The target is a Calx-beta domain-containing protein from Halobacteria, and the sequence here may be just one domain of it. The site is a set of β-strands and neighboring loops, approached by a 68-residue minibinder.

Target sequence: MATASFTTADATRNSAVDVTSDELSAHSLDVASSVYINSTGPLVNVTNRLGQDVTITVALRSDSQHIGDLVVDGTVVGNATSFTLTKGATRTVDIEIPDDSSLSDETVYFSVDASAPGLEVTAPDRRASVNE

Starting binder: SNPNLLIVRALPKPGQAFVIEFDGEEDGRPVPHRLRIEKDENDILSVFLDGRLIDQPPVTGPHTIEID

A model of the two together, with the target as the first chain:
């Protein structure tokens, strides 16, 4: 931690001087802290900050598949979905949870995978609390 | 299980770099971090975390990085 300034200067000099063609890239996941029974609402927002198209896969873990179904653009898509995000695009994946109070206080577990040529980023154990 | 685990597999082309920005947490607040994975024109792969070189793995195959 105490070495950041010297390391940062070296990294910047390498990036600025080399003939390396850079794409500033980031993935952003915004995971809901809570989801609610008897509703359809946001589970995760995914933003593509890479300089190219990214294929996103969101999948409920097998022991969470009883809790609800994923929804994209108002369409129920089941336990898993894949879609392409163009540069700068954001997509929300919702979850539809039935009116079943036994699901309250459970946790829904899911994974998010982002794939592009030469790059794969996986968030394997994301989660949200199920509330009334 | 690790709820904040991030697994990065990267195989950039010579002259290409990937930058992954992600949040860690200190005292309930997000702390931004940057992972940079680059391959130079001589096929040398370098991995930087917050500007600090942390790895130069072998040139063959994808490089896997686990972030906590």
């Amino acid at each position: 931690m105490a070495t950041a300034s010297f390391t940062t200067a070296d990294a910047t000099r390498n990036s600025a001087v080399d003939v390396t063609s850079d794409e500033l890239s980031a993935h952003s996941l915004d995971v809901a802290s809570s989801v609610y029974i008897n509703s359809t609402g946001p589970l995760v927002n995914v933003t593509n900050r890479l300089g190219q198209d990214v294929t996103i896969t969101v999948a409920l873990r097998s022991d969470s598949q009883h809790i609800g179904d994923l929804v994209v653009d108002g369409t129920v898509v089941g336990n898993a979905t894949s879609f392409t995000l163009t540069k700068g695009a954001t997509r929300t994946v919702d979850i539809e949870i039935p009116d079943d109070s036994s699901l309250s206080d459970e946790t829904v577990y899911f994974s998010v995978d982002a794939s592009a040529p030469g790059l794969e980023v996986t968030a394997p154990d994301r989660r949200a609390s199920v509330n009334e | 299980s690790n709820p904040n685990l991030l697994i990065v597999r990267a195989l950039p082309k010579p002259g290409q770099a990937f930058v992954i920005e992600f949040d860690g947490e200190e005292d309930g607040r997000p702390v931004p971090h940057r992972l940079r994975i680059e391959k130079d024109e001589n096929d040398i792969l370098s991995v930087f975390l917050d500007g600090r070189l942390i790895d130069q793995p072998p040139v063959t195959g994808p490089h896997t990085i686990e972030i906590d």

At the start, the binder's first strand pairs with the target stretch from Gly118 to Thr122, while its second strand reaches target Ala26. All structures and binding changes described here come from computation, and none has been checked by measurement.

## Design 1: positions 9 and 48

The predicted outcome of Arg9→Ile + Phe48→Val is a large loss of binding. Binder Arg9, in the first strand, hydrogen-bonds backbone to backbone with target Glu120, while Phe48, in the fourth, makes no lasting contact. The variant cannot be placed reliably. Losing a positive charge beside a glutamate could hurt, as could shrinking an aromatic that may support the fold.

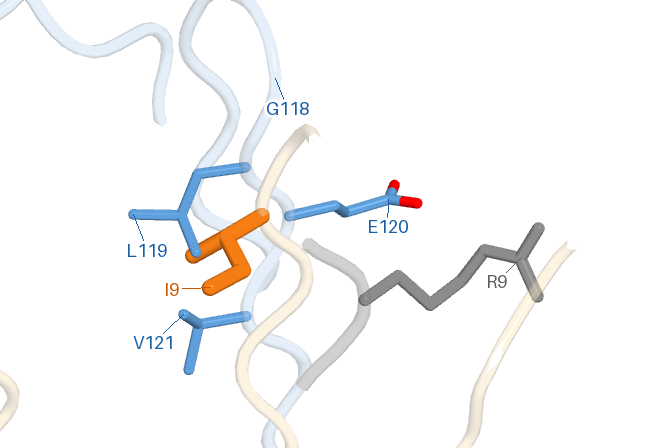
Arg9→Ile overlaid on the earlier pose near Glu120, with the old side chain gray, the new one orange and target residues blue. Each close-up shows one of several predicted models, with close polar atoms joined by dashes; only those that persist from model to model count as bonds in the text.

## Design 2: positions 3 and 21

Pro3→Arg + Glu21→Gln computes as roughly flat for binding. The binder moves, and loop position 3 gives up its contacts with target Arg126 and Arg127. In the second strand, Glu21 only grazed the target, whereas Gln21 makes backbone hydrogen bonds with Leu24, Ser25 and Ala26. The gain and loss may cancel, and the starting design stays.

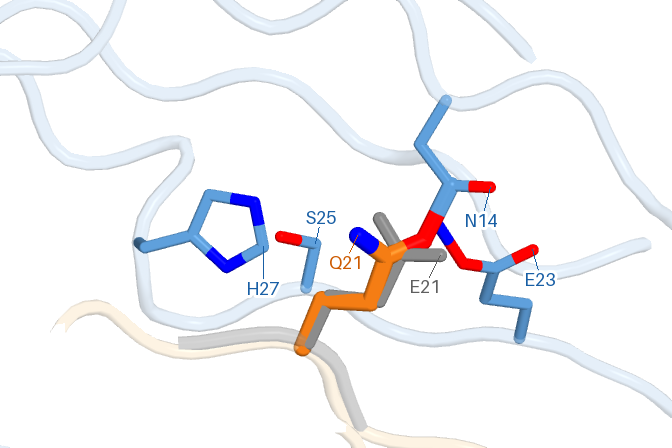
Glu21→Gln near target Glu23, Ser25 and His27.

## Design 3: positions 36 and 52

Arg36→Ser + Arg52→Leu is predicted to leave binding about as it is. Neither arginine, in the third and fifth strands, holds on to the target. The binder repositions, with Ser36 still out of contact and Leu52 brushing target Ala9 and Ala11. Both charges look dispensable, but the pair is not kept.

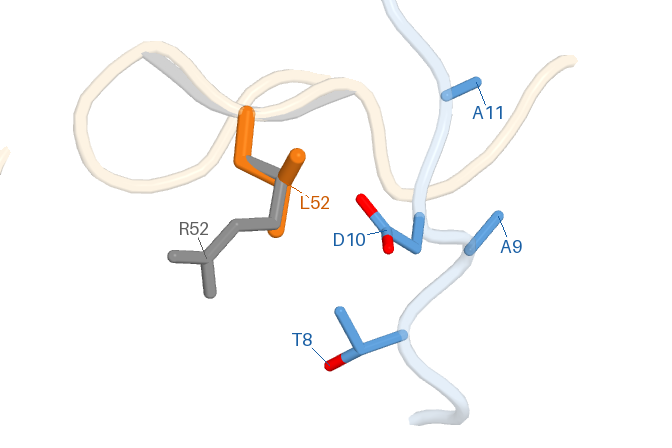
Arg52→Leu near target Ala9 and Ala11.

## Design 4: positions 48 and 52

With Phe48→Val + Arg52→Gly, the modelled complex seems far more loosely bound. Neither original residue has a stable target contact, yet no dependable pose emerges. Val48 has now appeared in both large losses, suggesting damage to the binder's fold, although a flexible glycine in a strand could also be responsible.

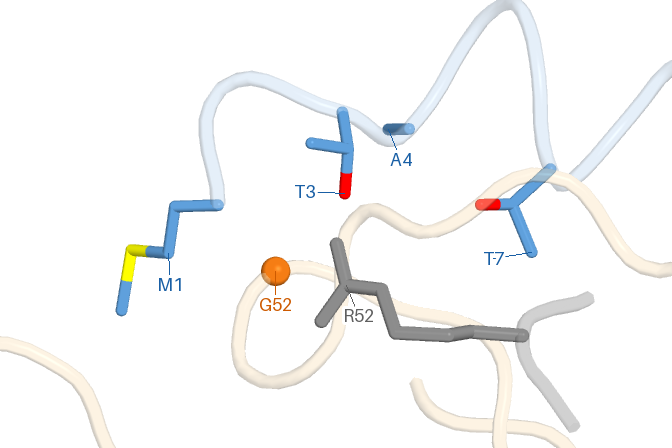
Arg52→Gly overlaid on the earlier pose, with target Met1, Thr3, Ala4 and Thr7.

## Design 5: positions 6 and 20

The Leu6→Ile + Ile20→Tyr variant is expected to bind far less avidly than the best design so far. Binder Leu6 rests against target Val121 and Ala123, and second-strand Ile20 lightly touches Leu119 and Val121. The variant's placement is uncertain. Either a different branch point or a bulky ring might spoil this hydrophobic fit.

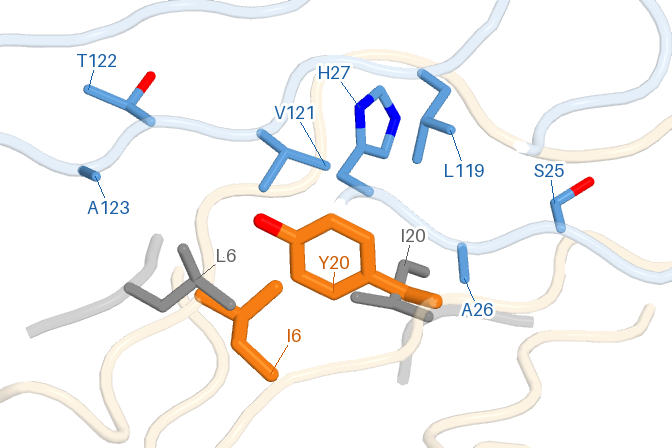
Leu6→Ile + Ile20→Tyr overlaid on the earlier pose near target Leu119, Val121 and Ala123.

## Design 6: positions 11 and 17

For Leu11→Ile + Ala17→Lys, the predicted result is a loss. Loop position 11 keeps its backbone hydrogen bond to target Gly118. Second-strand Ala17 lay lightly against target Ser21, Asp22 and Glu23, but in the altered pose Lys17 only skims target Val17. Those acidic neighbors yield no salt bridge for the lysine.

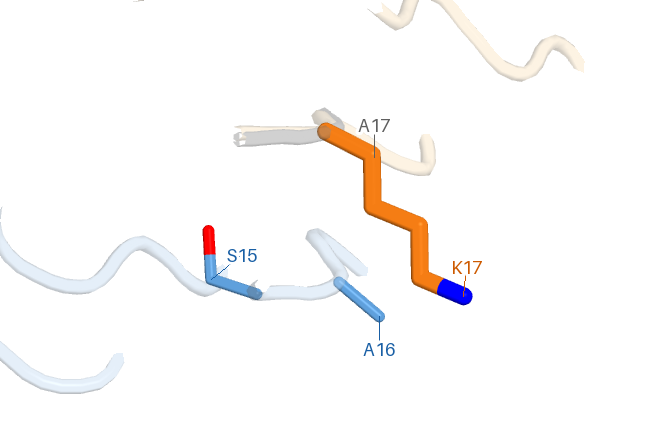
Ala17→Lys near target Ser15 and Ala16.

## Design 7: position 18

Phe18→Leu comes out strongly negative for computed binding. The second-strand phenylalanine lies against target Gly118 and Leu119, and with leucine there is no convincing pose. Glycine leaves the backbone exposed, which suits a flat ring, so shape probably matters here as well as hydrophobicity.

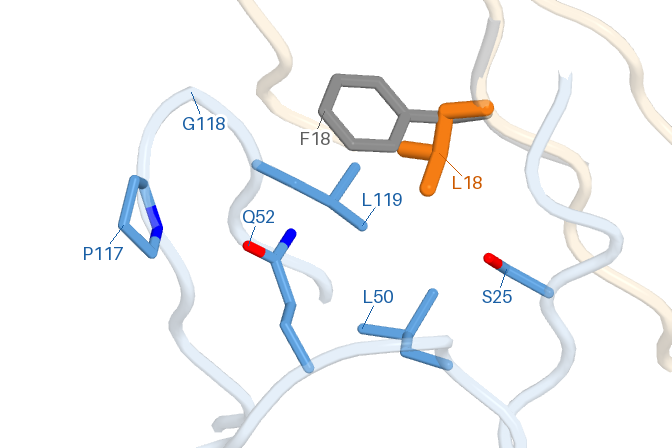
Phe18→Leu overlaid on the earlier pose near target Pro117, Gly118 and Leu119.

## Design 8: position 10

Ala10→Asn is predicted to weaken binding greatly. Binder Ala10, in the first strand, only grazes target Gly118 and Leu119, yet the variant finds no reliable position. It sits between residues that hydrogen-bond to the target backbone, where a larger, polar side chain may disturb the pairing.

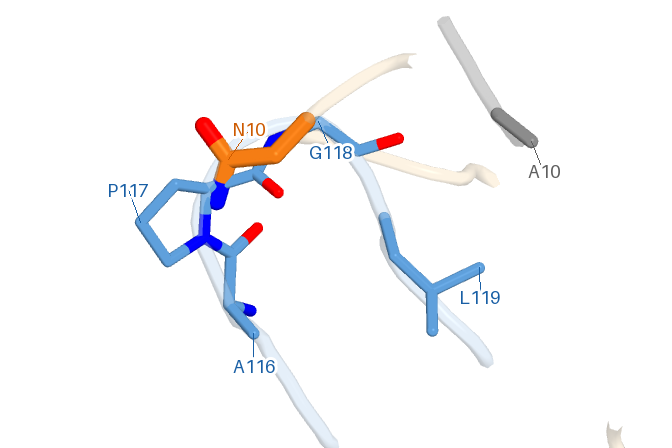
Ala10→Asn overlaid on the earlier pose near target Gly118 and Leu119.

## Design 9: positions 3 and 6

With Pro3→Phe + Leu6→Gln, the complex looks much looser in the model. Pro3 contacted target Arg126 and Arg127, and Leu6 covered Val121 and Ala123, but the variant's pose is unresolved. Since position 3 has already changed without a net loss, the polar glutamine on a hydrophobic patch is the likelier cause, though it is not tested alone.

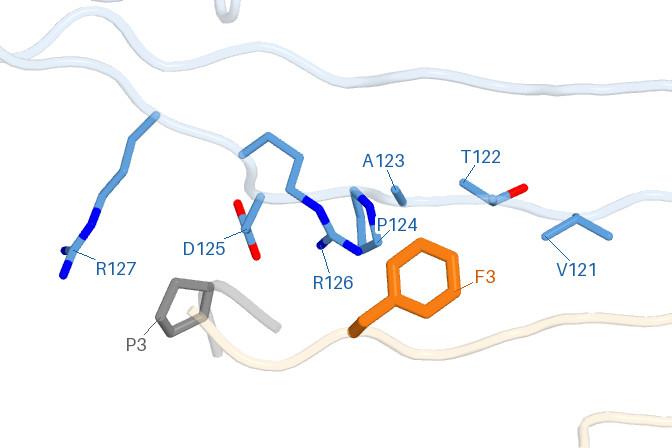
Pro3→Phe + Leu6→Gln overlaid on the earlier pose near target Val121, Ala123, Arg126 and Arg127.

## Design 10: position 50

The Asp50→Glu variant is predicted to bind about as well as the best design so far, still the starting one. The binder shifts, but this loop position engages the target with neither side chain. Lengthening an acid outside the interface seems to matter little.

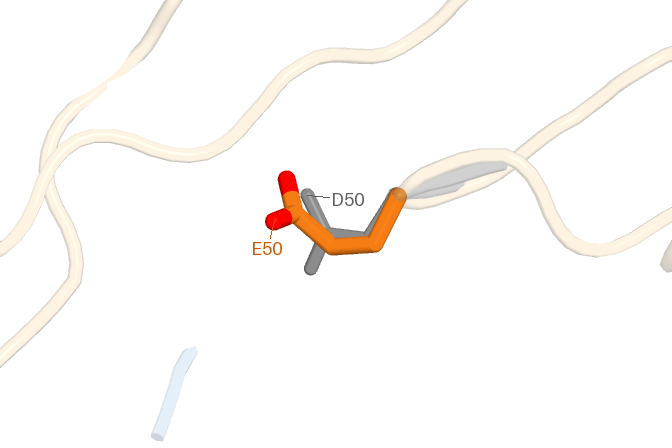
Asp50→Glu, with no target residue close enough to draw.

## Design 11: positions 11 and 52

The computed outcome of Leu11→Asn + Arg52→Leu is an improvement, making this the best design so far. The pose adjusts, Asn11 retains the backbone hydrogen bond to target Gly118, and Leu52 has no persistent contact. Asparagine may suit the loop's shape, but these contacts do not explain the gain, and neither substitution is isolated. Both carry forward.

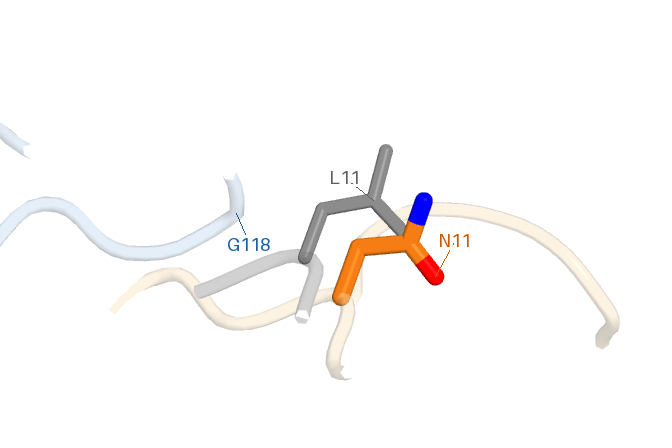
Leu11→Asn beside target Gly118.

## Design 12: positions 16 and 18

Gln16→Met + Phe18→Ile is sharply negative for predicted binding. As the binder moves, second-strand position 16 goes from no regular contact to brushing target Asp22. Ile18 still meets Leu119 but loses the ring's contact with Gly118. This echoes the leucine result, although methionine may contribute.

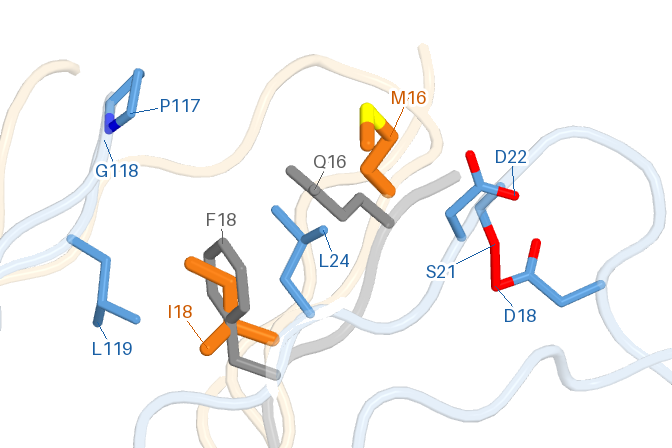
Gln16→Met + Phe18→Ile near target Asp22, Gly118 and Leu119.

## Design 13: positions 2 and 7

Asn2→Tyr + Ile7→Asn weakens binding in the model. Loop residue Asn2 had a backbone hydrogen bond to target Asp125, which Tyr2 lacks, while position 7 stays paired with Thr122. In the changed pose, binder Pro3 loses its bond to Arg126 and Leu5 leaves Pro124. The N-terminus appears to loosen, perhaps through the tyrosine, perhaps because asparagine favors strands less than isoleucine does.

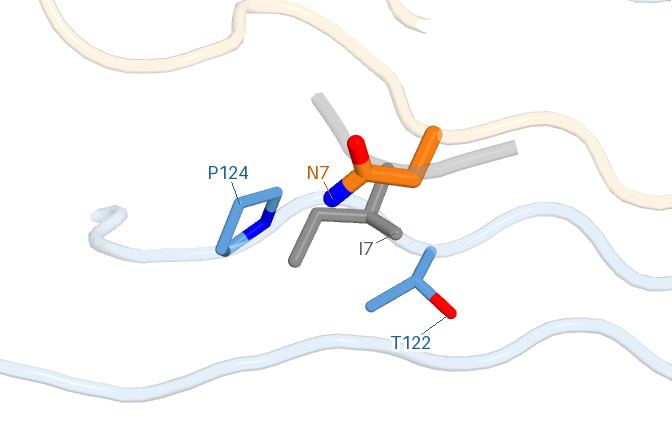
Ile7→Asn near target Thr122 and Pro124.

## Design 14: positions 18 and 38

With Phe18→Tyr + Glu38→Gln, the predicted complex seems just as tightly bound, so neither is kept. The binder resettles, with Tyr18 preserving the contacts to target Gly118 and Leu119 and adding a hydrogen bond to the Pro117 backbone. Third-strand position 38, previously out of contact, now grazes target Val19. Retaining the ring apparently retains the fit.

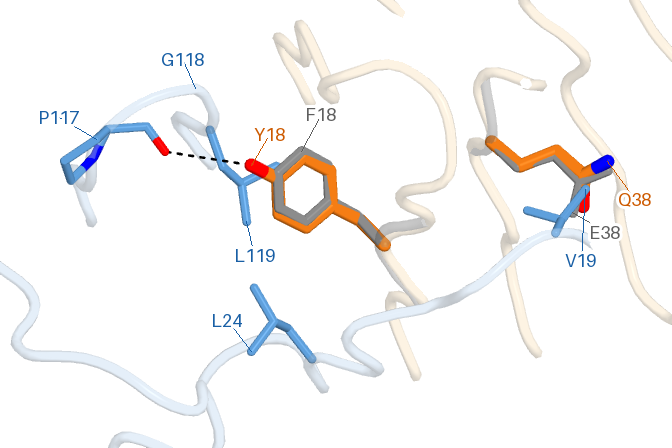
Phe18→Tyr + Glu38→Gln near target Val19, Pro117, Gly118 and Leu119.

## Design 15: positions 8 and 9

The Val8→Arg + Arg9→Leu variant is expected to bind much less avidly than the best design so far. Binder Val8 rested on target Val121, and Arg9 made backbone bonding and a salt bridge with Glu120. Now Arg8 takes over those Glu120 interactions and Leu9 meets Leu119, suggesting that the strand has slipped by a residue.

Binder Asn2 gains contacts with Pro124 and Asp125, but Pro3 and Leu5 lose their bonds to Arg126, and Leu5 comes off Pro124. A relocated salt bridge does not seem to repay the lost hydrophobic fit.

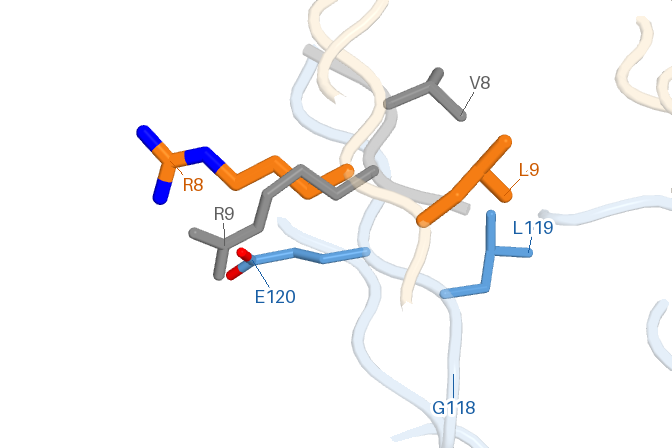
Val8→Arg + Arg9→Leu near target Gly118, Leu119 and Glu120.

## Design 16: position 18

For Phe18→Tyr alone, the prediction is essentially no change. The pose moves, and the ring again covers target Gly118 and Leu119 with an added hydrogen bond to the Pro117 backbone. That bond may only offset the cost of taking a hydroxyl out of water. Phenylalanine stays.

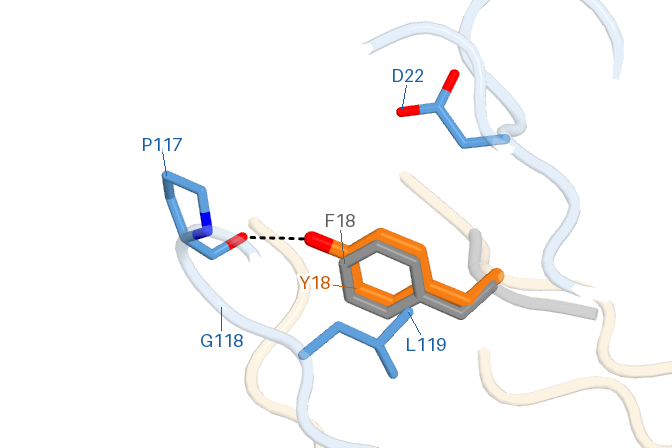
Phe18→Tyr near target Pro117, Gly118 and Leu119.

## Design 17: positions 32 and 57

Pro32→Glu + Pro57→Val computes as positive for binding and becomes the best design so far. Neither proline, in the third and fifth strands, had a sustained target contact. Val57 has none either, and Glu32 lies near the like charge of target Glu23, so the contacts offer no explanation. Proline lacks the backbone NH used in sheet bonding, and replacing one or both may steady the binder.

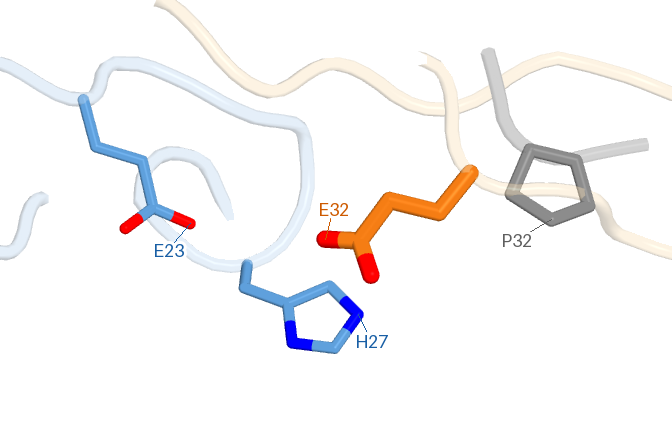
Pro32→Glu near target Glu23 and His27.

## Design 18: position 24

Gly24→Met is predicted to strengthen binding and is carried forward. This second-strand position stays off the target, but the binder settles differently. Its Ala17 and Val19 gain backbone hydrogen bonds with target Asp22 and Leu24, respectively, and its Ser1 comes against Asp125. Replacing a flexible glycine plausibly firms up the strand for pairing.

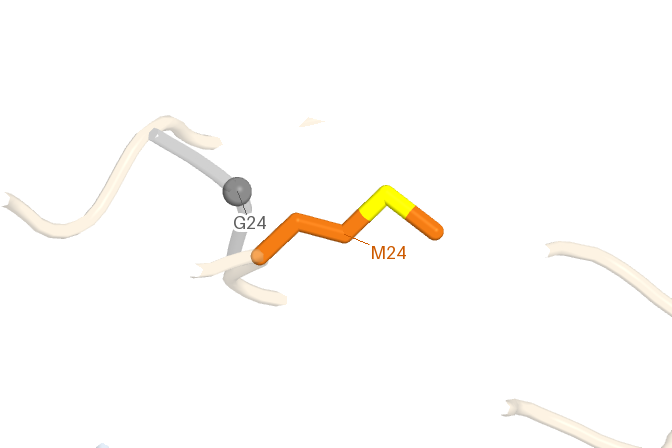
Gly24→Met, with no target residue near enough to show.

## Design 19: positions 4 and 6

With Asn4→Gln + Leu6→Phe, the modelled complex seems far more loosely bound. Loop position 4 loses its slight contact with target Arg126. Phe6 still lies on Val121 and Ala123, but binder Ser1 leaves Asp125 and Pro3 leaves Arg127. The larger ring may push the N-terminus away, though the glutamine could share responsibility.

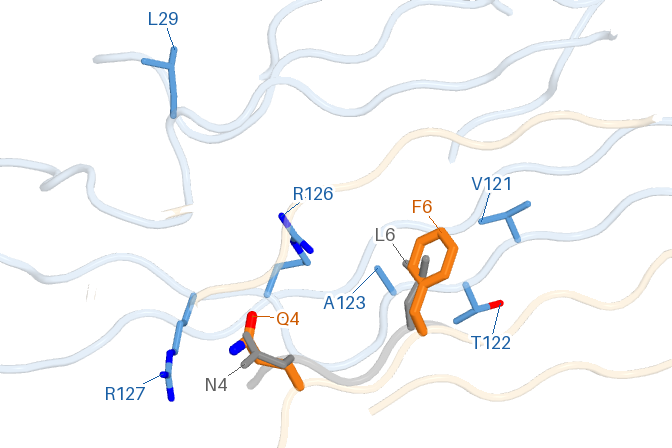
Asn4→Gln + Leu6→Phe near target Val121, Ala123, Arg126 and Arg127.

## What this target wants

The overall best is design 18, which carries Leu11→Asn, Gly24→Met, Pro32→Glu, Arg52→Leu and Pro57→Val. Its interface is confidently modelled, and it is predicted to bind far better than the start.

Final binder: SNPNLLIVRANPKPGQAFVIEFDMEEDGRPVEHRLRIEKDENDILSVFLDGLLIDQVPVTGPHTIEID

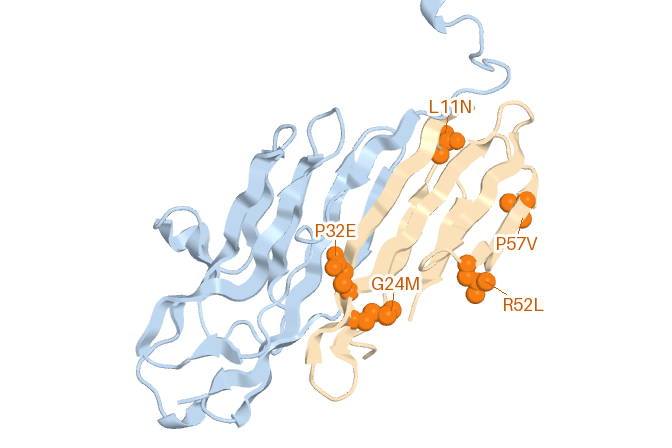
The final complex, with the target pale blue, the binder pale orange and side chains that differ from the start as orange spheres.

The predictions favor a binder that pairs backbones along both of its first strands. Binder Ile7, Arg9 and Asn11 bond to target Thr122, Glu120 and Gly118, while Ala17, Val19 and Glu21 pair with Asp22 and Leu24. Around these, the N-terminus rests along target Pro124, Asp125 and Arg127, and binder Glu25 and Arg34 form salt bridges with Arg127 and Glu23, respectively.

The clearest side-chain preferences are an aromatic ring at binder position 18, over target Gly118 and Leu119, and a small residue at 10, where alanine fares far better than asparagine. The models also favor keeping the aliphatic Leu6, Val8 and Ile20 against target Val121, Arg9 beside Glu120, and Phe48 in the supporting sheet, although these were only changed in pairs.

They disfavor aliphatic replacements at 18, changes that move the first strand out of register, and loosening of the N-terminus. The predicted gains come with little new contact from the substituted side chains, so once the interface is in place, glycines and prolines in the binder's strands are promising places to look.